Our starting design is a 72-residue minibinder that lays three strands and its second helix against the target, a DUF1543 domain-containing protein from Rickettsia.

Target sequence: MKFFENQNNNKPKLFIFYLGGKIDKCNIEIHDVIFVVGQTDIEIANKIKEKWIGNIKSLHIDSWFMIENVDGFEIEVNQGKLKSTSNNLFFVNLGYYLQGIFGESHFMTLTVAKSRAEAIKIARNKLFANHQMLHTDNIYDIDECIRIEQIENYHISLKYTGTAKLNAISNGYQKLSY

Starting binder sequence: MKSFSELVSEFLERQPQVLKFRIVSEPTYKLVGVLFRKDGKTILAILLVHRAPGDTDEDNFEVMEEMIEAVL

Structure prediction before any mutation:
Amino acid sequence: MKFFENQNNNKPKLFIFYLGGKIDKCNIEIHDVIFVVGQTDIEIANKIKEKWIGNIKSLHIDSWFMIENVDGFEIEVNQGKLKSTSNNLFFVNLGYYLQGIFGESHFMTLTVAKSRAEAIKIARNKLFANHQMLHTDNIYDIDECIRIEQIENYHISLKYTGTAKLNAISNGYQKLSY
Amino acid sequence: MKSFSELVSEFLERQPQVLKFRIVSEPTYKLVGVLFRKDGKTILAILLVHRAPGDTDEDNFEVMEEMIEAVL
Repeated sequence: MKFFENQNNNKPKLFIFYLGGKIDKCNIEIHDVIFVVGQTDIEIANKIKEKWIGNIKSLHIDSWFMIENVDGFEIEVNQGKLKSTSNNLFFVNLGYYLQGIFGESHFMTLTVAKSRAEAIKIARNKLFANHQMLHTDNIYDIDECIRIEQIENYHISLKYTGTAKLNAISNGYQKLSY
Repeated sequence: MKSFSELVSEFLERQPQVLKFRIVSEPTYKLVGVLFRKDGKTILAILLVHRAPGDTDEDNFEVMEEMIEAVL
């Protein structure tokens, strides 16, 4: 697995991982989303294993990216606590049901907002904008809304740049390599 | 005076790589979903501009235009 282009002198970076694998007594795989800060591929891989609660041999990554820009804000990782700002980074997982589709569907997004309530509203509008023909009177489960401000001893801060940059999402089953 | 939605629509309709788009305009932010072709791929970008006190729709459009141009 290669999360950094170079292994030397990287500043700490924030990553999001969509993990999958088996847990005893479940008929289907379990999945989880984790946030990890690190400076090297090995450090990141080790932290992923530490956070996984299922069978380690079944552990795989389905998607990941380095979180560099959200909503025109550059994401910075700092070791010292910084003054609070009005905007925070949120991860929102919305659950919804489509007619004729078995099981709950999920829309997961990052957003910058001033409150949990605003983050949820923005996430609903992102879901609406993502589905070109989706009109949903009933997208209603807020499965998670996580304020991402501190990972271990690292603090996450936001710098408004007004410039969008698409995060380079890696999709597809990948086993963790050492 | 053209609204944020009118300004964005006019801009995006002139972009040959843009396939579809959707605009959400709220009092405190503006949001655009753009489906477009780039390097043989179809990409969906969801872009958001937070509205500062005193911003006009044209002010928000100028920032959104720059964001769209950065991803197209």

On the binder's strands, Arg22, Val24, Tyr29, Leu31 and Ile46 meet the target helix spanning Ile122 to Ala129, while Leu48 and His50 reach toward the target's Asp71 and Phe73. The binder's Met67 and Val71 cover a target loop running from Gly162 to Leu166.

Nothing here is measured in a lab: structures and outcomes alike are computed. Each variant is built on the running best and compared with it, and every swap is in the binder.

## Variant 1

Phe21Gln, Arg22Tyr and Met67Trp together make a poorer predicted binder. The variant cannot be placed reliably, so its contacts are unknown. Losing Arg22's hydrogen bond to the target's Phe128 backbone, or crowding the loop beside Met67, could each contribute.

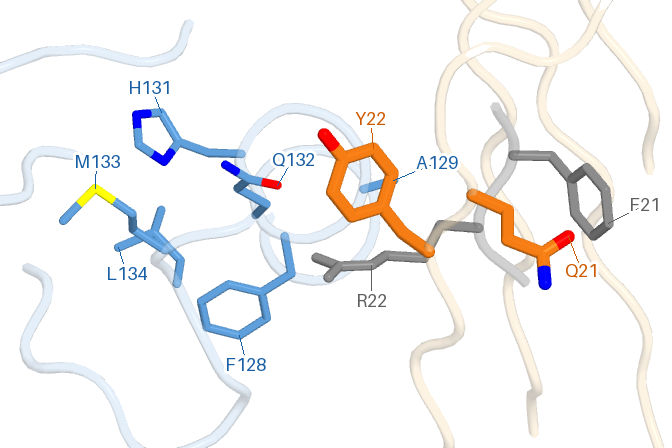
Arg22Tyr and Phe21Gln near the target's Phe128, Ala129 and His131, with old side chains gray, new ones orange and target residues blue. Here and below, any dashes link polar atoms that lie close in one sampled model; the discussion ignores those that don't recur across predictions.

## Variant 2

Ile46Ser, Leu47Lys and His50Lys score below the starting design. Again the pose is uncertain. Serine offers less surface than Ile46 laid against the target's Lys126, and lysine lacks the ring His50 set against its Phe73, but neither explanation is tested alone.

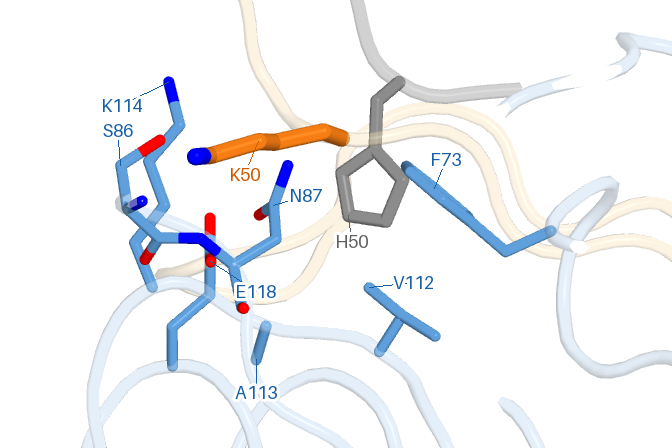
His50Lys near the target's Phe73 and Val112, with the variant laid onto the earlier design's pose.

## Variant 3

Leu31Phe, Leu44Phe and Ala45Pro are predicted to impair binding. No dependable pose emerges. Rings may be too bulky where the leucines met the target's Asn125, Lys126 and Asn130, and proline, lacking a backbone NH, may disrupt the binder's third strand.

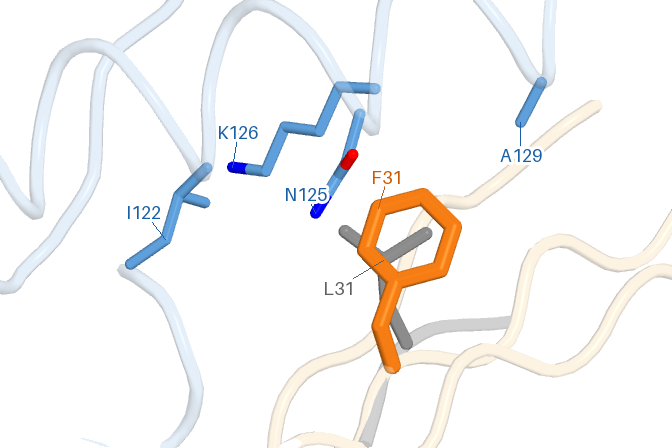
Leu31Phe beside the target's Ile122, Asn125, Lys126 and Ala129.

## Variant 4

With Ala52Phe, predicted affinity increases, and this becomes the running best. The alanine, in a binder loop, had no lasting contact, whereas phenylalanine rests against the target's Tyr160. That aromatic pairing apparently outweighs the loss of binder His50's hydrogen bond to the target's Val112 backbone.

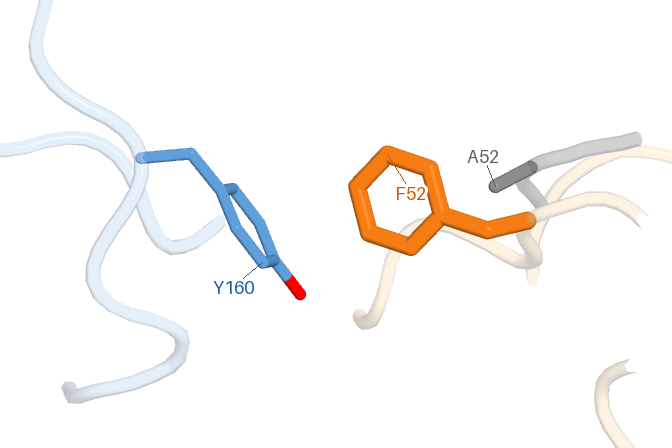
Ala52Phe with the target's Tyr160.

## Variant 5

Lys20Glu, Leu31Ile and Glu66Arg give a far better predicted binder, and all are carried forward. Where Glu66 made no stable contact, Arg66 donates a hydrogen bond to the target's Gly162 backbone. Ile31 keeps leucine's partners, Asn125 and Lys126, and Glu20 grazes the target's His131. Elsewhere, binder Leu48 now reaches Lys126 and His50 regains its bond to Val112. No single swap can take the credit.

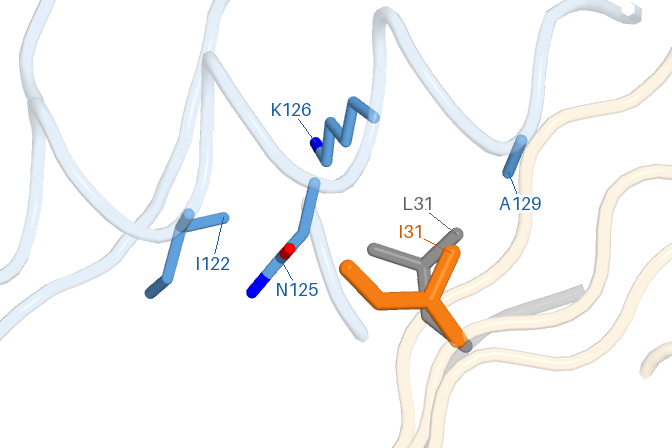
Leu31Ile beside the target's Asn125 and Lys126.

## Variant 6

The pair Leu44His and Ala70Glu is superior by the score, giving a new running best. Leu44 simply lay against the target's Asn130 and His131, whereas histidine hydrogen-bonds to Asn130 and the Ala129 backbone. Ala70 only brushed the target's Ala164, whereas glutamate bonds to its backbone and leans on Thr163. Both swaps plausibly satisfy exposed polar groups.

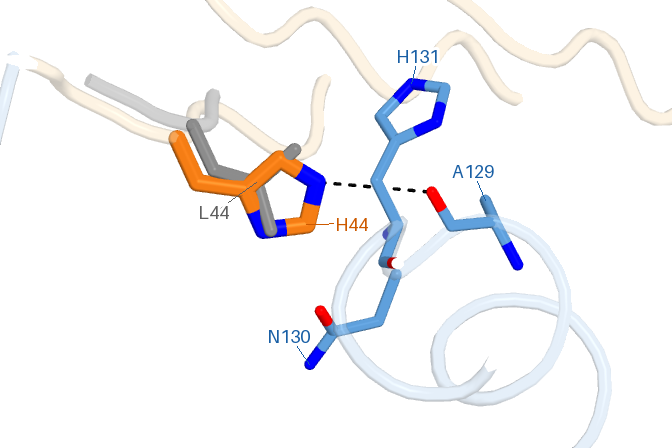
Leu44His with the target's Ala129, Asn130 and His131.

## Variant 7

Val34Ile with Leu48Ile scores far below the running best. Position 34 loses a faint contact with the target's His131. Ile48 still meets the target's Asp71 and Ile122 but no longer Lys126, and binder His50 comes away from Val112.

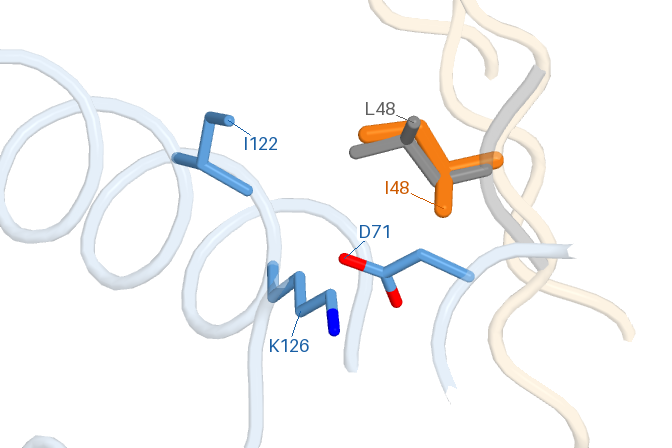
Leu48Ile among the target's Asp71, Ile122 and Lys126.

## Variant 8

Predicted affinity decreases sharply with Leu7Glu, Leu48Ile and Val63Arg. Position 7 stays off the interface, and Ile48 again misses the target's Lys126. Arg63 trades valine's contact with the target's Gly162 for a hydrogen bond to Tyr160, while binder Arg66 loses its bond to Gly162 and His50 leaves Phe73 and Val112.

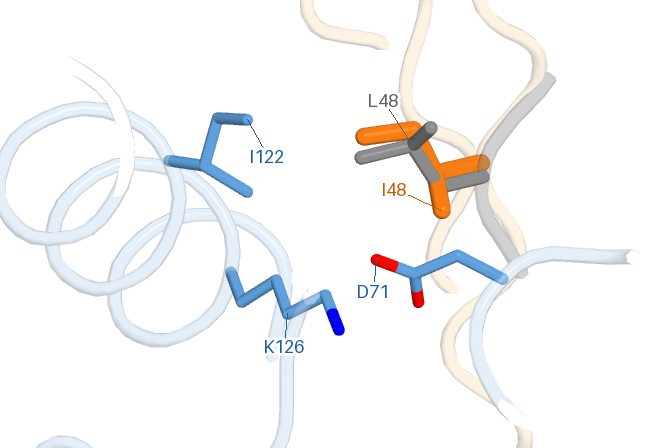
Leu48Ile and the target's Asp71, Ile122 and Lys126.

## Variant 9

Glu26Asp, Val34Ile and Leu48Ile make a much poorer predicted binder. Asp26 preserves the salt bridge to the target's Lys121, and Ile34 skims His131 as valine did. Suspicion therefore falls on Ile48, which once more lacks the contact with the target's Lys126.

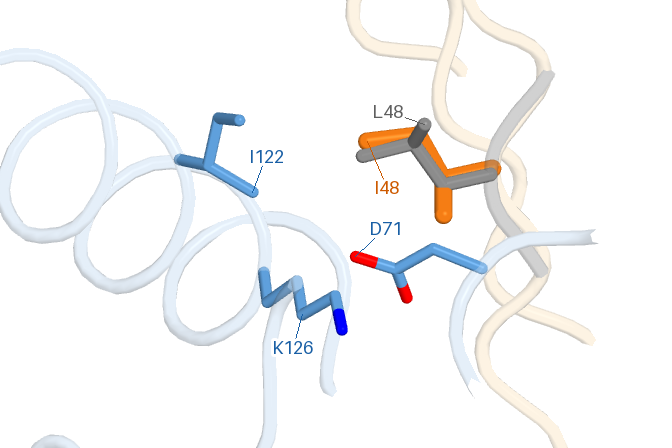
Leu48Ile facing the target's Asp71, Ile122 and Lys126.

## Variant 10

Leu48Ile by itself is predicted to impair binding severely. The target's Asp71 and Ile122 stay in contact, but Lys126 does not. Isoleucine is as large and hydrophobic as leucine but branches nearer the backbone, so shape seems to matter here. This swap could account for the previous three declines.

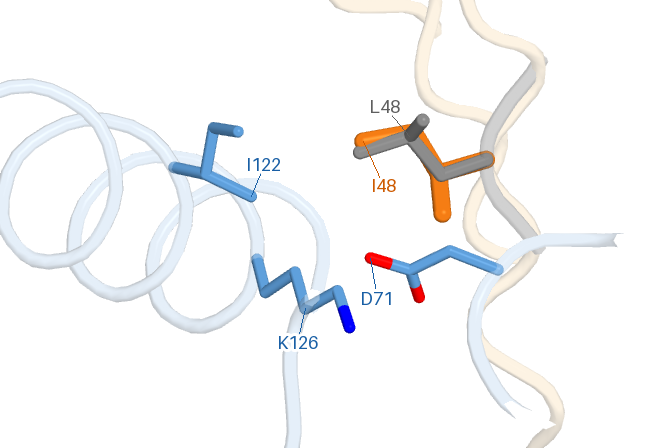
Leu48Ile next to the target's Asp71, Ile122 and Lys126.

## Variant 11

Val63Arg alone is inferior by the score. Valine sat against the target's Gly162, whereas arginine only brushes Tyr160. Binder Arg66 also loses its bond to Gly162, and His50 its contact with Val112. A long, charged side chain probably fits this spot less snugly.

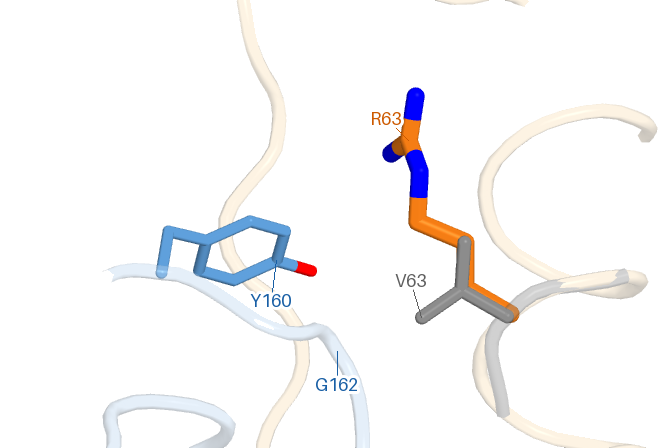
Val63Arg near the target's Tyr160 and Gly162.

## Variant 12

Combine Ala45Val with Val63Arg, and predicted affinity decreases steeply. The losses seen with Arg63 recur, Val45 gives up alanine's light touch on the target's Leu166, and binder Leu48 parts from Ile122. Valine seems to add a cost of its own, at least alongside Arg63.

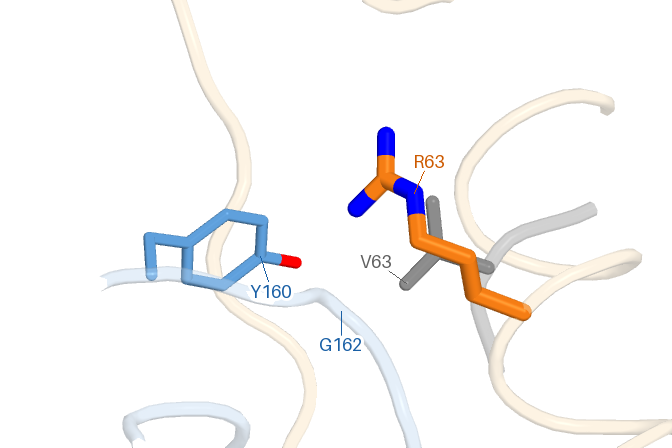
Val63Arg beside the target's Tyr160 and Gly162.

## Variant 13

Met67Lys scores well below the running best, by a large margin. Methionine covered the target's Gly162, Thr163 and Ala164, while lysine meets only Ala164. Binder Arg22, Leu48 and Val63 lose contacts too. A charged tip likely resists burial against this loop, unsettling the wider interface.

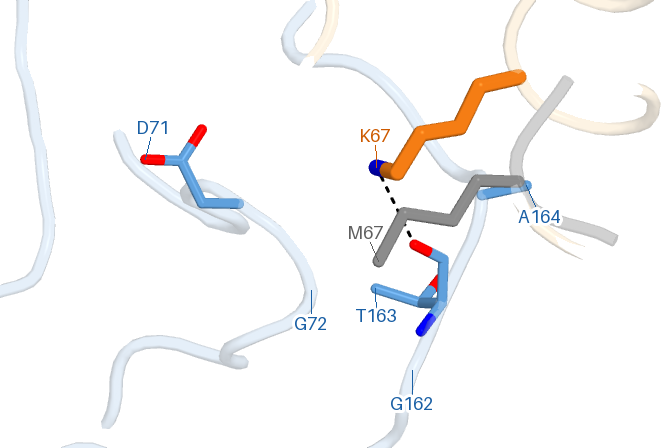
Met67Lys by the target's Gly162, Thr163 and Ala164.

## Variant 14

Arg22Val, Phe36Trp and Ala45Trp yield a poorer predicted binder. Val22 touches the target's Phe128 and Ala129 but lacks the hydrogen bonds Arg22 made to the Phe128 backbone and His131. Trp45 settles against the target's Leu166, while Trp36 loses phenylalanine's marginal contact there. The added packing may not repay the missing bonds.

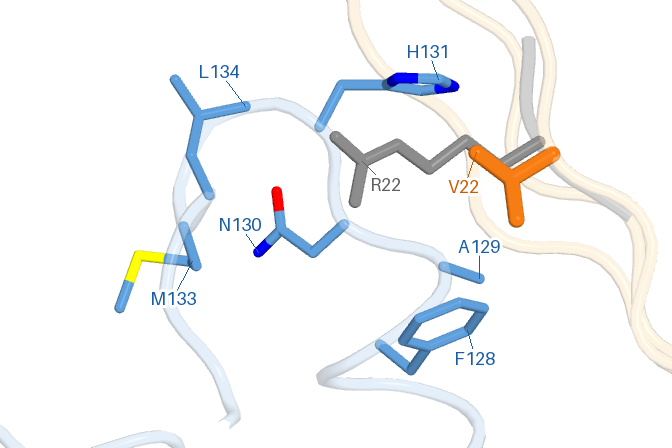
Arg22Val near the target's Phe128, Ala129 and His131.

## Variant 15

Glu26Asp with Lys38Glu is far inferior by the score. This time the shorter Asp26 lies against the target's Asn125 instead of pairing with Lys121, and position 38 loses its slight touch on Leu166. Binder Thr28 gains a hydrogen bond to the target's Glu118, but Arg22 and Tyr29 lose theirs to His131 and Asn125. The cause cannot be assigned to either swap.

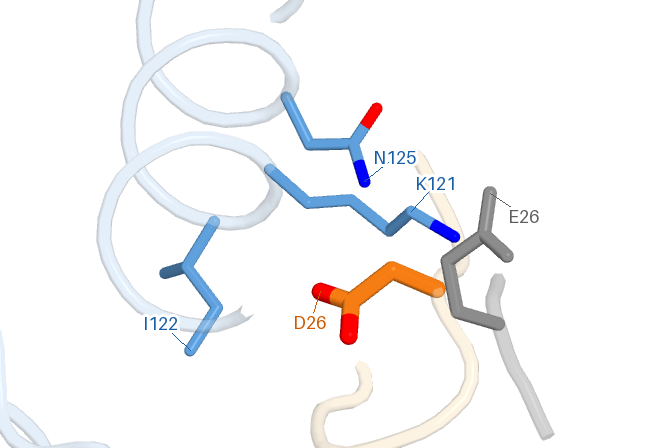
Glu26Asp with the target's Lys121, Ile122 and Asn125.

## Variant 16

Glu20Gln, Glu26Ile and Glu70Asp leave predicted affinity essentially unchanged, and the running best stands. Asp70 keeps the hydrogen bond to the target's Ala164 backbone. Gln20 leaves His131, Ile26 exchanges the Lys121 salt bridge for contact with Asn125, and binder His50 slips off Phe73 and Val112. That salt bridge thus looks dispensable, unless the other swaps compensate.

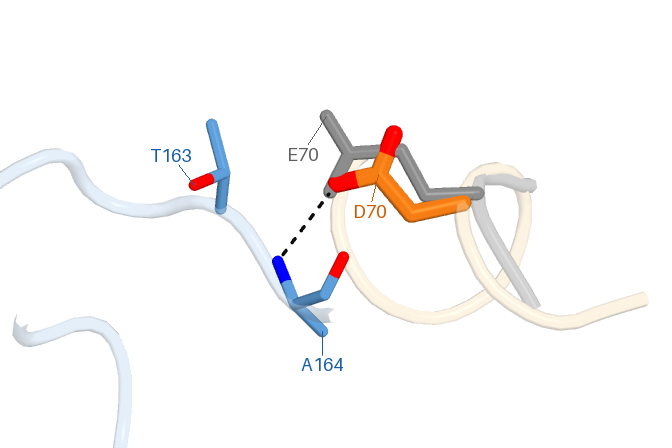
Glu70Asp beside the target's Thr163 and Ala164.

## Variant 17

Phe21Val, Glu26Val and Ile46Val are predicted to impair binding greatly. Ile46 spanned the target's Phe107, Lys126 and Asn130, but the smaller valine meets only Lys126. Binder positions 21 and 22 lose their backbone hydrogen bonds to His131, and the Lys121 salt bridge goes. Given variant 16, the swaps at 21 and 46 are the likelier causes.

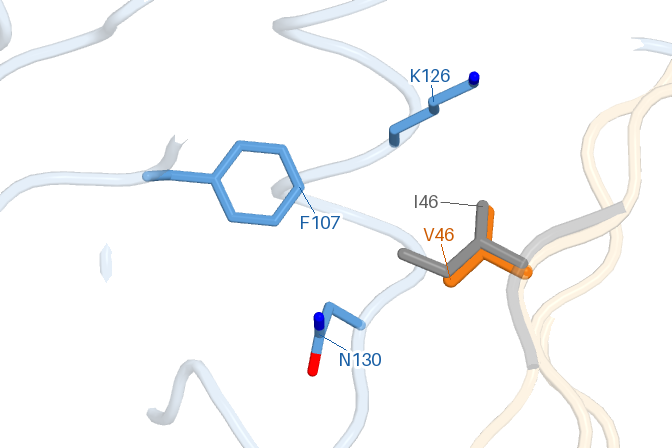
Ile46Val among the target's Phe107, Lys126 and Asn130.

## Variant 18

Leu48Phe with Glu70Arg scores far below the running best. Like isoleucine, Phe48 keeps the target's Asp71 and Ile122 but misses Lys126. Arg70 still bonds to the Ala164 backbone but leaves Thr163, and the binder's backbone bonds to His131 disappear. This fits a preference for leucine at 48, though Arg70 may share the blame.

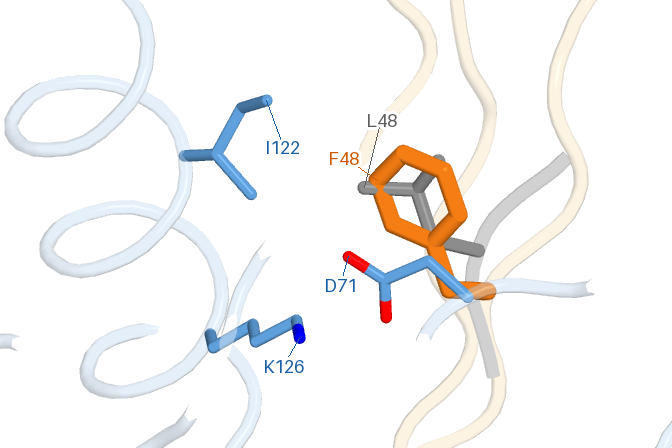
Leu48Phe with the target's Asp71, Ile122 and Lys126.

## What the target wants

The best design overall is variant 6, carrying Lys20Glu, Leu31Ile, Leu44His, Ala52Phe, Glu66Arg and Ala70Glu. It is a far better predicted binder than the start, with a confidently modelled interface.

Final binder sequence: MKSFSELVSEFLERQPQVLEFRIVSEPTYKIVGVLFRKDGKTIHAILLVHRFPGDTDEDNFEVMERMIEEVL

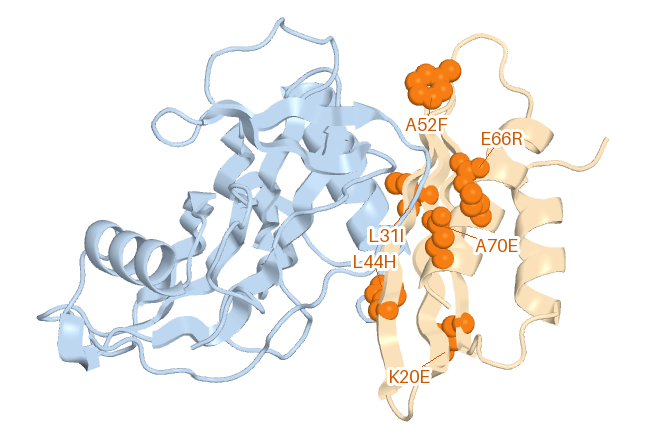
The whole final complex, with the target pale blue, the binder pale orange and side chains that differ from the start as orange spheres.

The predictions favor closely fitted hydrophobic side chains. Single swaps give the clearest evidence: binder Leu48 against the target's Asp71, Ile122 and Lys126, Met67 and Val63 over the Gly162 loop, and Phe52 against Tyr160. Ile31 and Ile46 along the target helix are supported only by combined swaps.

Around these, the predictions favor hydrogen bonds, often to the target's backbone: binder Arg22 to Phe128, His44 to Ala129 and Asn130, Arg66 to Gly162, and an acidic residue at 70 to Ala164. The backbone of the binder's first strand also bonds to the target's His131, while the salt bridge from binder Glu26 appears negotiable.

The predictions argue most clearly against isoleucine at binder position 48, arginine at 63 and lysine at 67. More tentatively, they discourage shrinking Ile46 or replacing Phe21 and Arg22.